# Designing a nanobody against a Bacteroidaceae sorting-domain protein

The target was a Por secretion system C-terminal sorting domain-containing protein from Bacteroidaceae, possibly a single domain of it.

Target sequence: MDKRSNKTFEFQLDTEKGVLCLSDLLINTMVYLYNDNGYLQVKELCISSSLTLELPKRGTYVLVILHPASEVVVRRIIY

Starting nanobody: QVQLVESGGGLVQPGRSLRLSCAASGYTYAIILMAWYRQAPGKQRELVASILRAGATKYADSVKGRFTISRDNGKNTVYLQMNSLKPEDTAVYYCNVDNTDYWGQGTQVTVSS

Computed backbone of the complex, before any changes:
């Protein structure tokens, strides 16, 4: 059980392939992924309950989940 | 050591404006999310506005169109421009970075005749 996702979504990282899978997203959720230098890598509007992101390099990323109906979520992802 | 210092609060009449500032210091990493929260007596702390490093913003419904959040990434400073203030905006305003559990003293905003 992901204790940091007790809100509106779940995420799993495939550490071999560098694939981050998000599920149980609210429709029209904005998903942002920043690298460890603060540069934006991904900006996606999710129109379904799931989204898959590929992480281009090993390193630390910051995932931000933004939706009008929920609190902003900030998660650090280590790949 | 990290530090958050809020300023710019005060006592103002309804319909007037205030501009809040919050300087974040002691951080050795890029701050991604900056936010303003407020807490009125007897109420829970609530999100007012948030802003991402790249500029995307979110506002509570009660402040949309009246409040504007902005940030200066070079100074690690977040601002809140509060226009058309109402008595219901009376609260202690706190800034927060990256949804951490660390909070500063806050700055009191009082809107009263």
């Amino acid at each position: 059980m992901d204790k940091r996702s007790n809100k509106t979504f779940e995420f799993q990282l495939d550490t071999e392939k560098g694939v981050l899978c998000l599920s149980d997203l609210l429709i029209n959720t904005m998903v942002y992924l920043y690298n460890d230098n603060g540069y934006l890598q991904v900006k996606e509007l999710c129109i379904s309950s799931s989204l898959t992101l590929e992480l281009p390099k090993r390193g630390t990323y910051v995932l931000v989940i933004l939706h009008p109906a929920s609190e902003v979520v900030v998660r650090r992802i280590i790949y | 050591q990290v530090q958050l210092v809020e300023s710019g609060g005060g006592l103002v009449q309804p319909g007037r404006s205030l501009r809040l500032s919050c300087a974040a210091s002691g951080y050795t990493y890029a701050i991604i999310l900056m936010a303003w929260y407020r807490q009125a007596p007897g109420k829970q702390r609530e999100l007012v506005a948030s802003i991402l490093r790249a500029g995307a913003t979110k506002y509570a419904d009660s402040v949309k169109g009246r409040f504007t959040i902005s940030r200066d990434n070079g100074k690690n400073t977040v601002y809140l421009q509060m226009n058309s203030l109402k008595p219901e905006d009376t609260a202690v305003y706190y800034c927060n970075v990256d949804n951490t559990d660390y909070w500063g003293q806050g700055t009191q905003v009082t809107v009263s005749s």

Residues are numbered sequentially along each chain, not by an antibody scheme. All structures and binding effects here are model predictions, not experimental findings.

The starting nanobody met the target's strands and adjoining loops with all three CDRs. CDR1 supplied I32 and L33, CDR2 supplied L52, R53 and K58, and CDR3 supplied D98 and N99. Each mutant was a change to the nanobody, compared with the baseline, meaning the best design so far.

## 1. L52F+A54L

In CDR2, L52 rested on target Y32 and V64, while A54 grazed target Y34. The pair was predicted to diminish binding. No reliable pose emerged; added bulk may have crowded the interface, but neither mutation could be singled out.

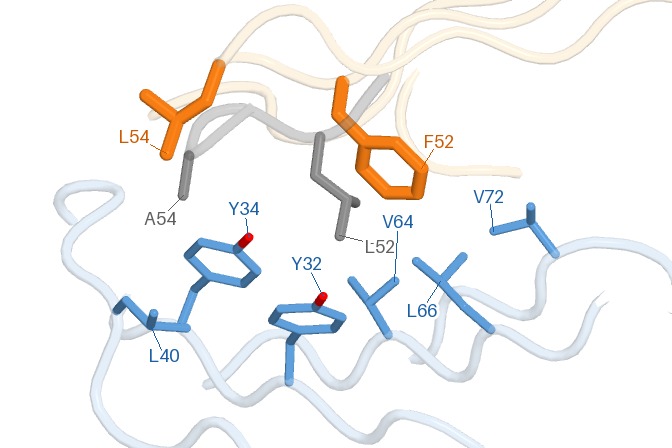
L52F+A54L near target Y32, Y34 and V64, with old side chains gray, new ones orange and target residues blue. Dashes in these pictures mark polar contacts in a single prediction; the discussion ignores those that don't recur across predictions.

## 2. I32D

I32, in CDR1, packed against target Y34 and V62. With aspartate, predicted affinity decreased sharply. The pose was uncertain, but burying a charge against these largely nonpolar side chains would probably be costly.

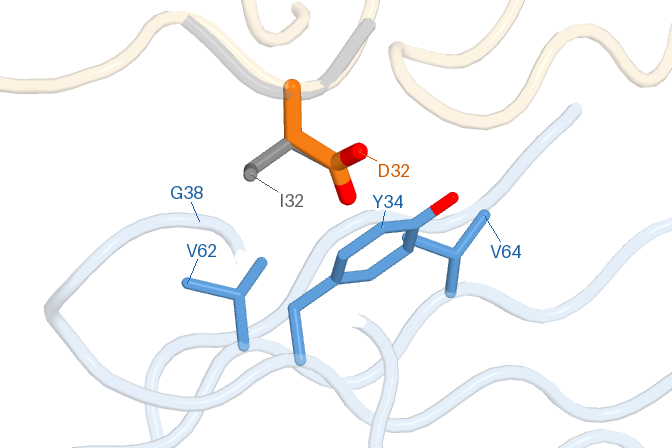
I32D, overlaid on the earlier pose, near target Y34 and V62.

## 3. A30Q+D98Y

A30 in CDR1 brushed target N37 and G38, and D98 in CDR3 formed a salt bridge with target R76. Together the mutations were predicted to diminish binding greatly. No dependable pose resulted. Losing the charge pair was a plausible cause, though A30Q may have contributed.

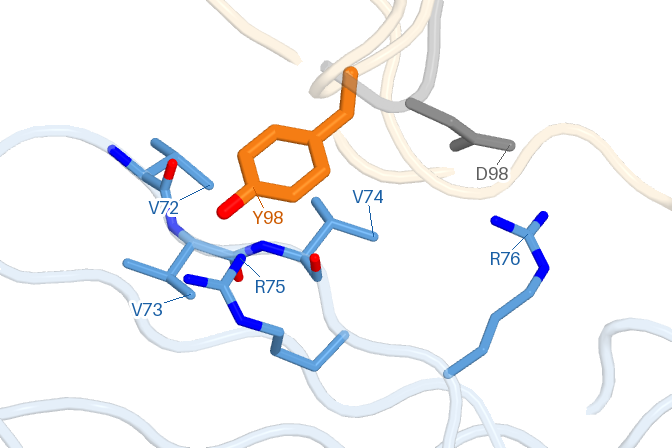
D98Y, overlaid on the earlier pose, near target V74 and R76.

## 4. I32Y

Tyrosine replaced the isoleucine lying on target Y34 and V62. Predicted affinity decreased, and the binder could not be placed reliably. Considered alongside I32D, this suggested a preference for a compact, nonpolar side chain.

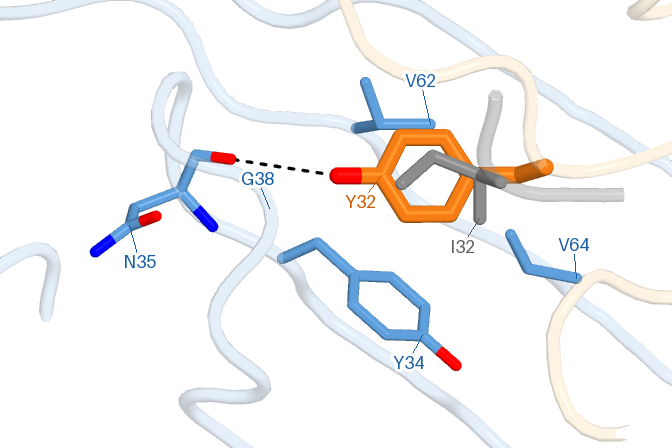
I32Y near target Y34 and V62.

## 5. K58S

K58 in CDR2 lay along target L66 and P68 and hydrogen-bonded to the backbone of target H67 and S70. Serine was predicted to diminish binding. Its pose was unresolved, but it was probably too short to reach this surface.

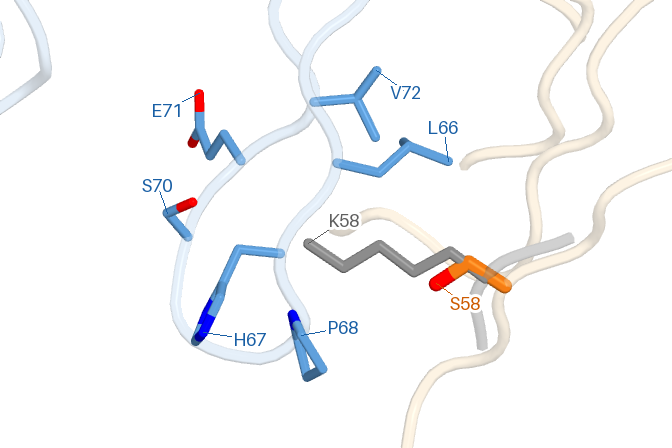
K58S near target L66, H67, P68 and S70.

## 6. A56M

A56 in CDR2 made only glancing contact with target Y32 and L66. Methionine decreased predicted affinity. Without a trustworthy pose, the contacts offered no explanation.

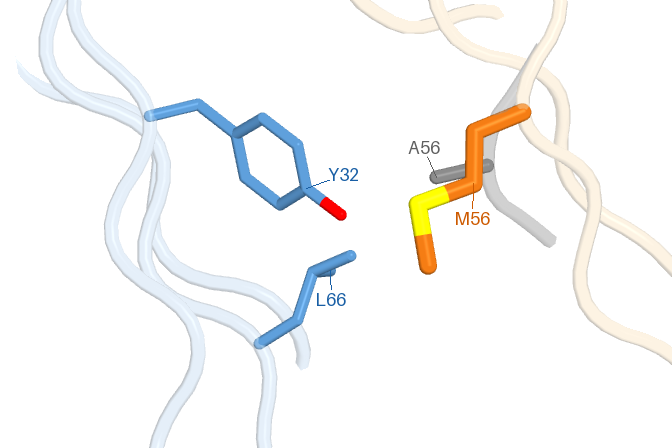
A56M near target Y32 and L66.

## 7. L52Y

This mutation changed only the leucine on target Y32 and V64. A large decrease in affinity was predicted, with no settled pose. Both aromatic replacements had now fared poorly, hinting at too little room for a ring.

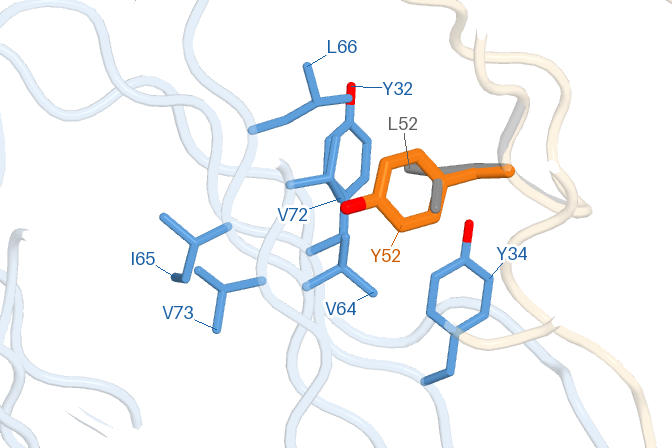
L52Y, overlaid on the earlier pose, near target Y32 and V64.

## 8. D98R

Arginine replaced the aspartate paired with target R76. The swap was predicted to diminish binding severely. No clear pose was found, but repulsion between the arginines was a reasonable suspect.

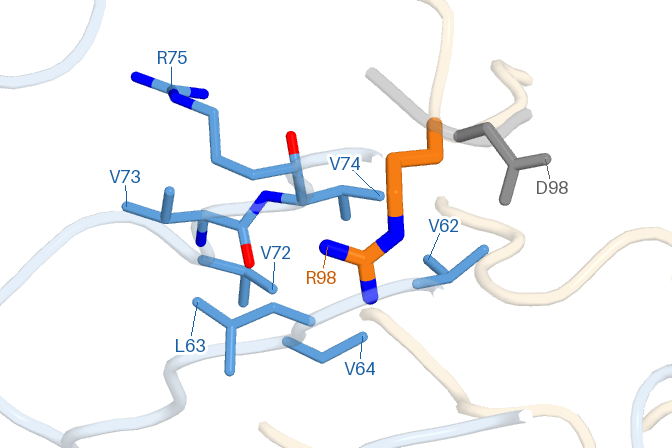
D98R, overlaid on the earlier pose, near target V72, V73 and V74.

## 9. L33K

L33 in CDR1 sat against target V72 and V74. Predicted affinity decreased steeply with lysine. The pose was again uncertain; valine side chains would offer nothing to compensate a buried charge.

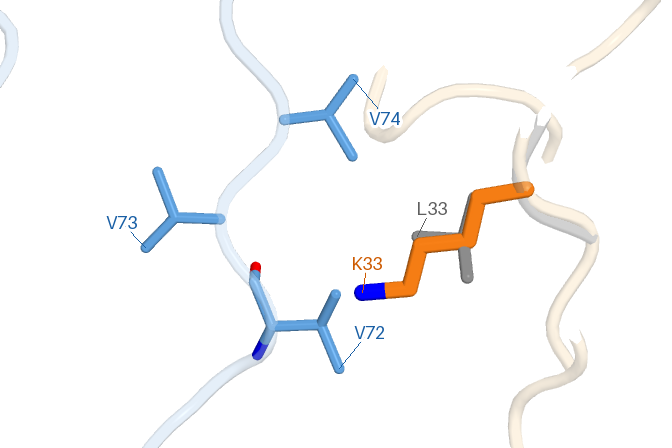
L33K, overlaid on the earlier pose, near target V72 and V74.

## 10. D98S

Here the partner of target R76 became a small, neutral serine. This was predicted to diminish binding greatly and left no reliable pose. Aromatic, basic and small polar replacements all lacked the carboxylate, making its loss the likeliest shared cause.

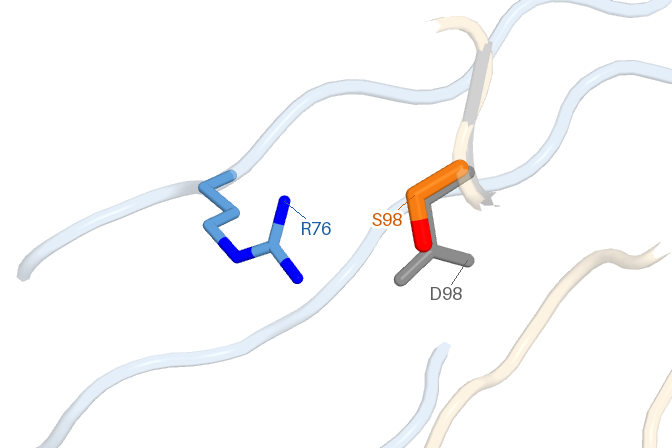
D98S, overlaid on the earlier pose, near target R76.

## 11. A54D

A54 barely reached target Y34. Aspartate was predicted to boost binding, and this mutant became the baseline. D54 only brushed target Y34 and L40, so the contacts did not clearly explain the gain, although a carboxylate could suit the nearby tyrosine hydroxyl.

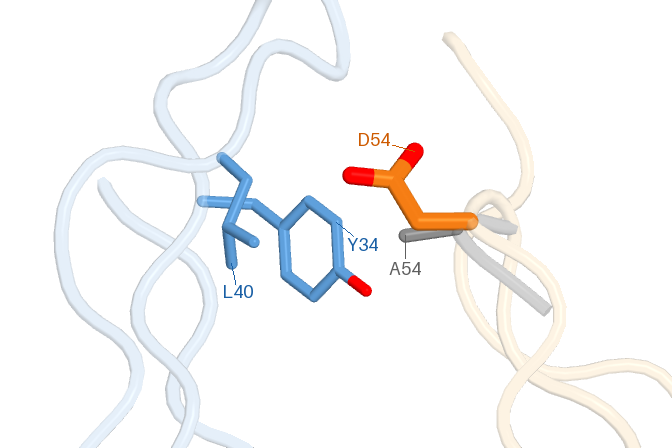
A54D near target Y34 and L40.

## 12. L33M

Methionine replaced the leucine on target V72 and V74. Predicted affinity was essentially unchanged, and L33 stayed. M33 covered the same valines, suggesting that nonpolar character mattered more than exact shape.

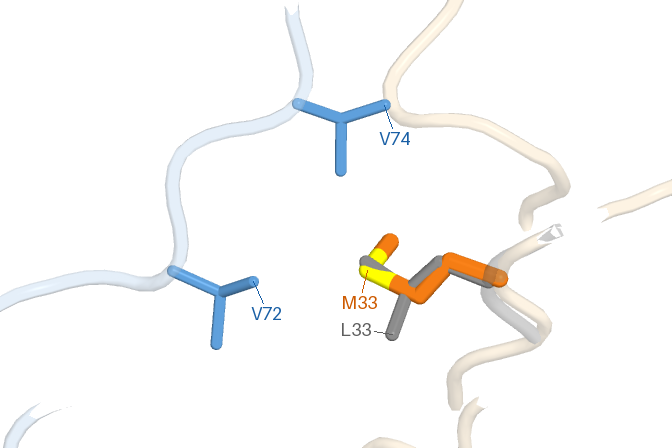
L33M near target V72 and V74.

## 13. A56D+K58Y

In the baseline, A56 skimmed target Y32, and K58 hydrogen-bonded to the backbone of target H67 and S70. Predicted affinity increased, and both mutations were carried forward.

D56 and Y58 each packed against and hydrogen-bonded to target Y32. D56 also formed a salt bridge with target K43, Y58 leaned on target L66, and binder L52 gained contact with target Y34. This network probably outweighed the lost backbone bonds, though the credit could not be divided between the mutations.

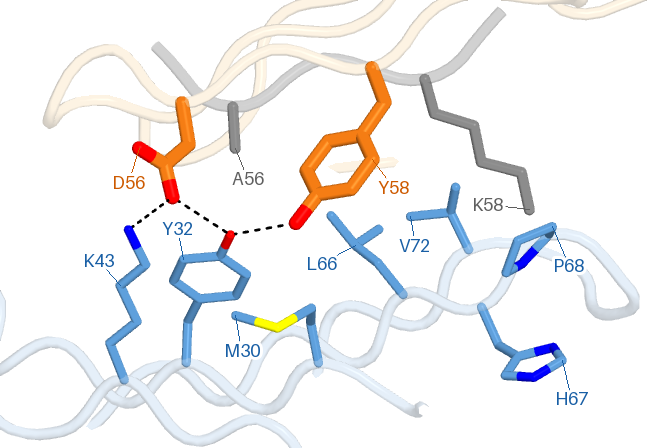
A56D+K58Y near target Y32, K43 and L66.

## 14. D54L

By now, D54 hydrogen-bonded to target Y34. Leucine was predicted to diminish binding substantially. L54 packed on target L40 but could not keep the hydrogen bond, and packing was also lost between binder L52 and target Y34, and between binder Y58 and target Y32. The aspartate apparently helped seat the whole loop.

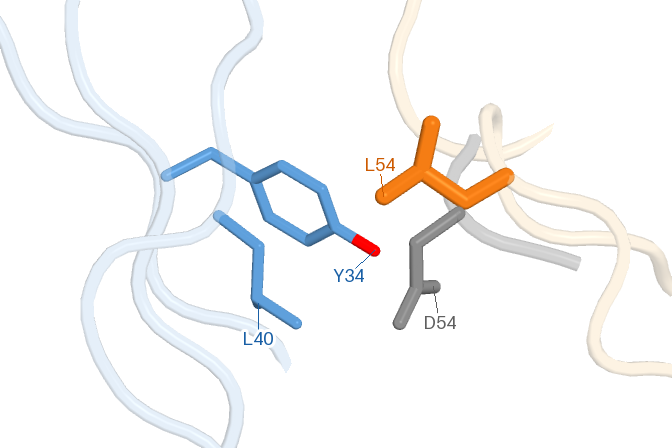
D54L near target Y34 and L40.

## 15. D56E

D56 engaged target Y32 and K43, and glutamate lengthened it by one methylene. Predicted affinity decreased. E56 kept the same interactions, so these did not explain the result; the longer, more flexible chain may have been costlier to hold in place.

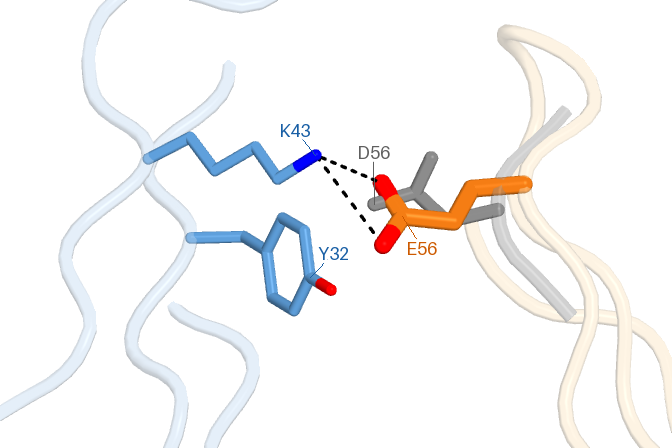
D56E near target Y32 and K43.

## 16. Y29H

Y29 in CDR1 lay against target R76. Histidine was predicted to boost binding and entered the baseline. H29 kept the packing and added a hydrogen bond to the arginine, perhaps because its smaller ring positioned an acceptor well.

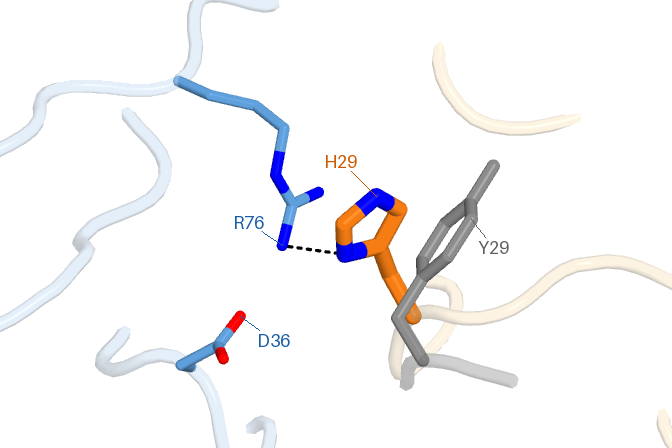
Y29H near target D36 and R76.

## 17. S50I

S50 in CDR2 had no consistent contact with the target. With isoleucine, predicted affinity increased, and the mutation was kept. I50 lightly touched target L66 and V72, while binder L52 lost its packing on target V64. Filling a nonpolar gap may have helped, but such faint contacts were weak evidence.

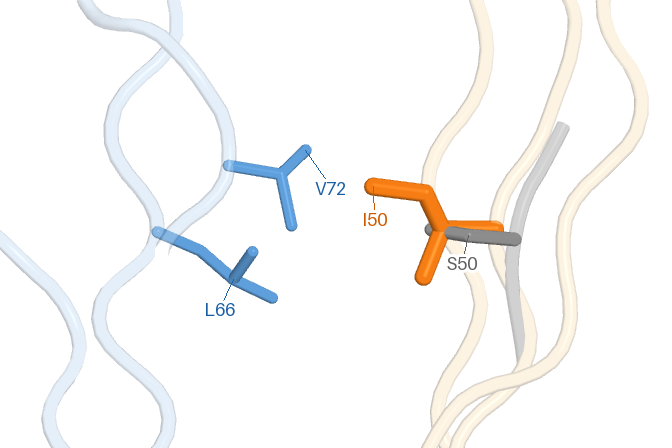
S50I near target L66 and V72.

## 18. Y27L

Y27 in CDR1 just reached target R76. Leucine left predicted affinity about the same and was not adopted. L27 made no persistent target contact, suggesting that this position contributed little.

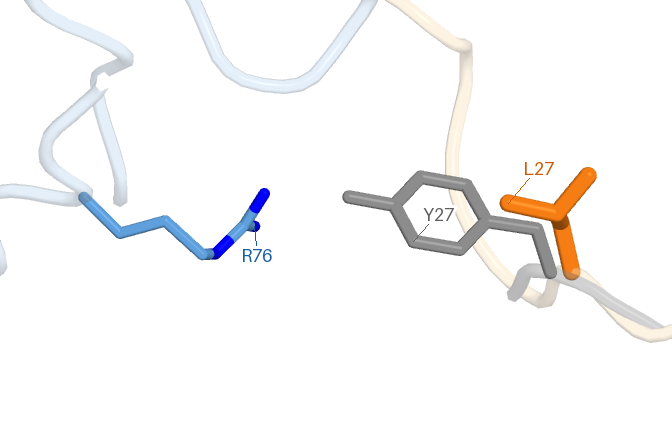
Y27L near target R76.

## 19. I32K+D56N

I32 packed on target Y34 and V62, while D56 engaged target Y32 and K43. The combination was predicted to diminish binding. The nanobody took a different pose, in which K32 hydrogen-bonded to the backbone of target P68 and S70 and lay on target V72, and N56 had no stable contact. Charging a nonpolar contact or removing a salt bridge could each have unsettled the earlier arrangement.

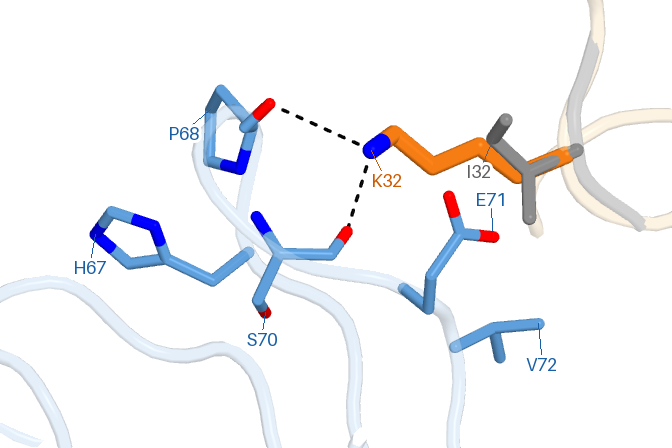
I32K near target P68, S70 and V72, with the old binder overlaid on the new pose.

## The final design and what the target favors

The best design was mutant 17, carrying Y29H+S50I+A54D+A56D+K58Y. Its predicted affinity was far greater than that of the starting nanobody, and its interface was modelled with confidence.

Final sequence: QVQLVESGGGLVQPGRSLRLSCAASGYTHAIILMAWYRQAPGKQRELVAIILRDGDTYYADSVKGRFTISRDNGKNTVYLQMNSLKPEDTAVYYCNVDNTDYWGQGTQVTVSS

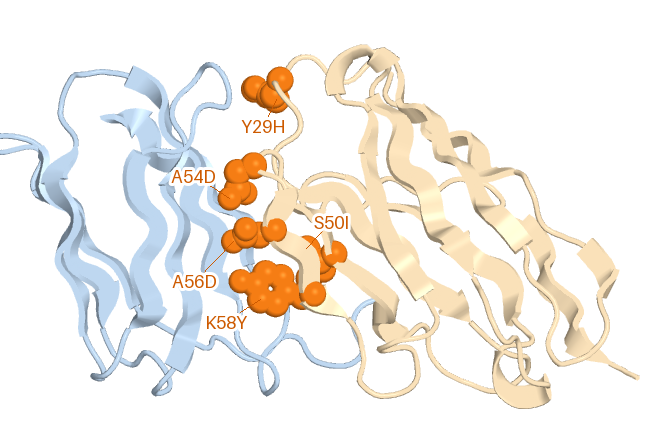
The final complex, with the target pale blue, the binder pale orange and side chains differing from the start as orange spheres.

The predictions favored an aliphatic core: binder I32 on target Y34 and V62, leucine or methionine at binder position 33 on target V74, and binder L52 on target Y32. Binder I50 was a useful addition near target L66 and V72.

Around that core, they favored partners for the target's tyrosines and basic residues. Binder D54 hydrogen-bonded to target Y34, binder D56 and Y58 shared target Y32, and D56 also paired with target K43. Histidine was preferred to tyrosine at binder position 29, although in the final model it only packed against target R76.

Binder D98 tolerated none of the replacements tried, yet it finally packed on target V74 without its initial salt bridge, so its exact role remained uncertain. Binder R53 on target G38, and binder N99 on target V72 and V74, persisted but were never varied.

The predictions argued against charges at binder positions 32 and 33, aromatic rings at 32 and 52, leucine at 54, longer side chains than aspartate at 56, serine at 58, and giving up the aspartate at 98.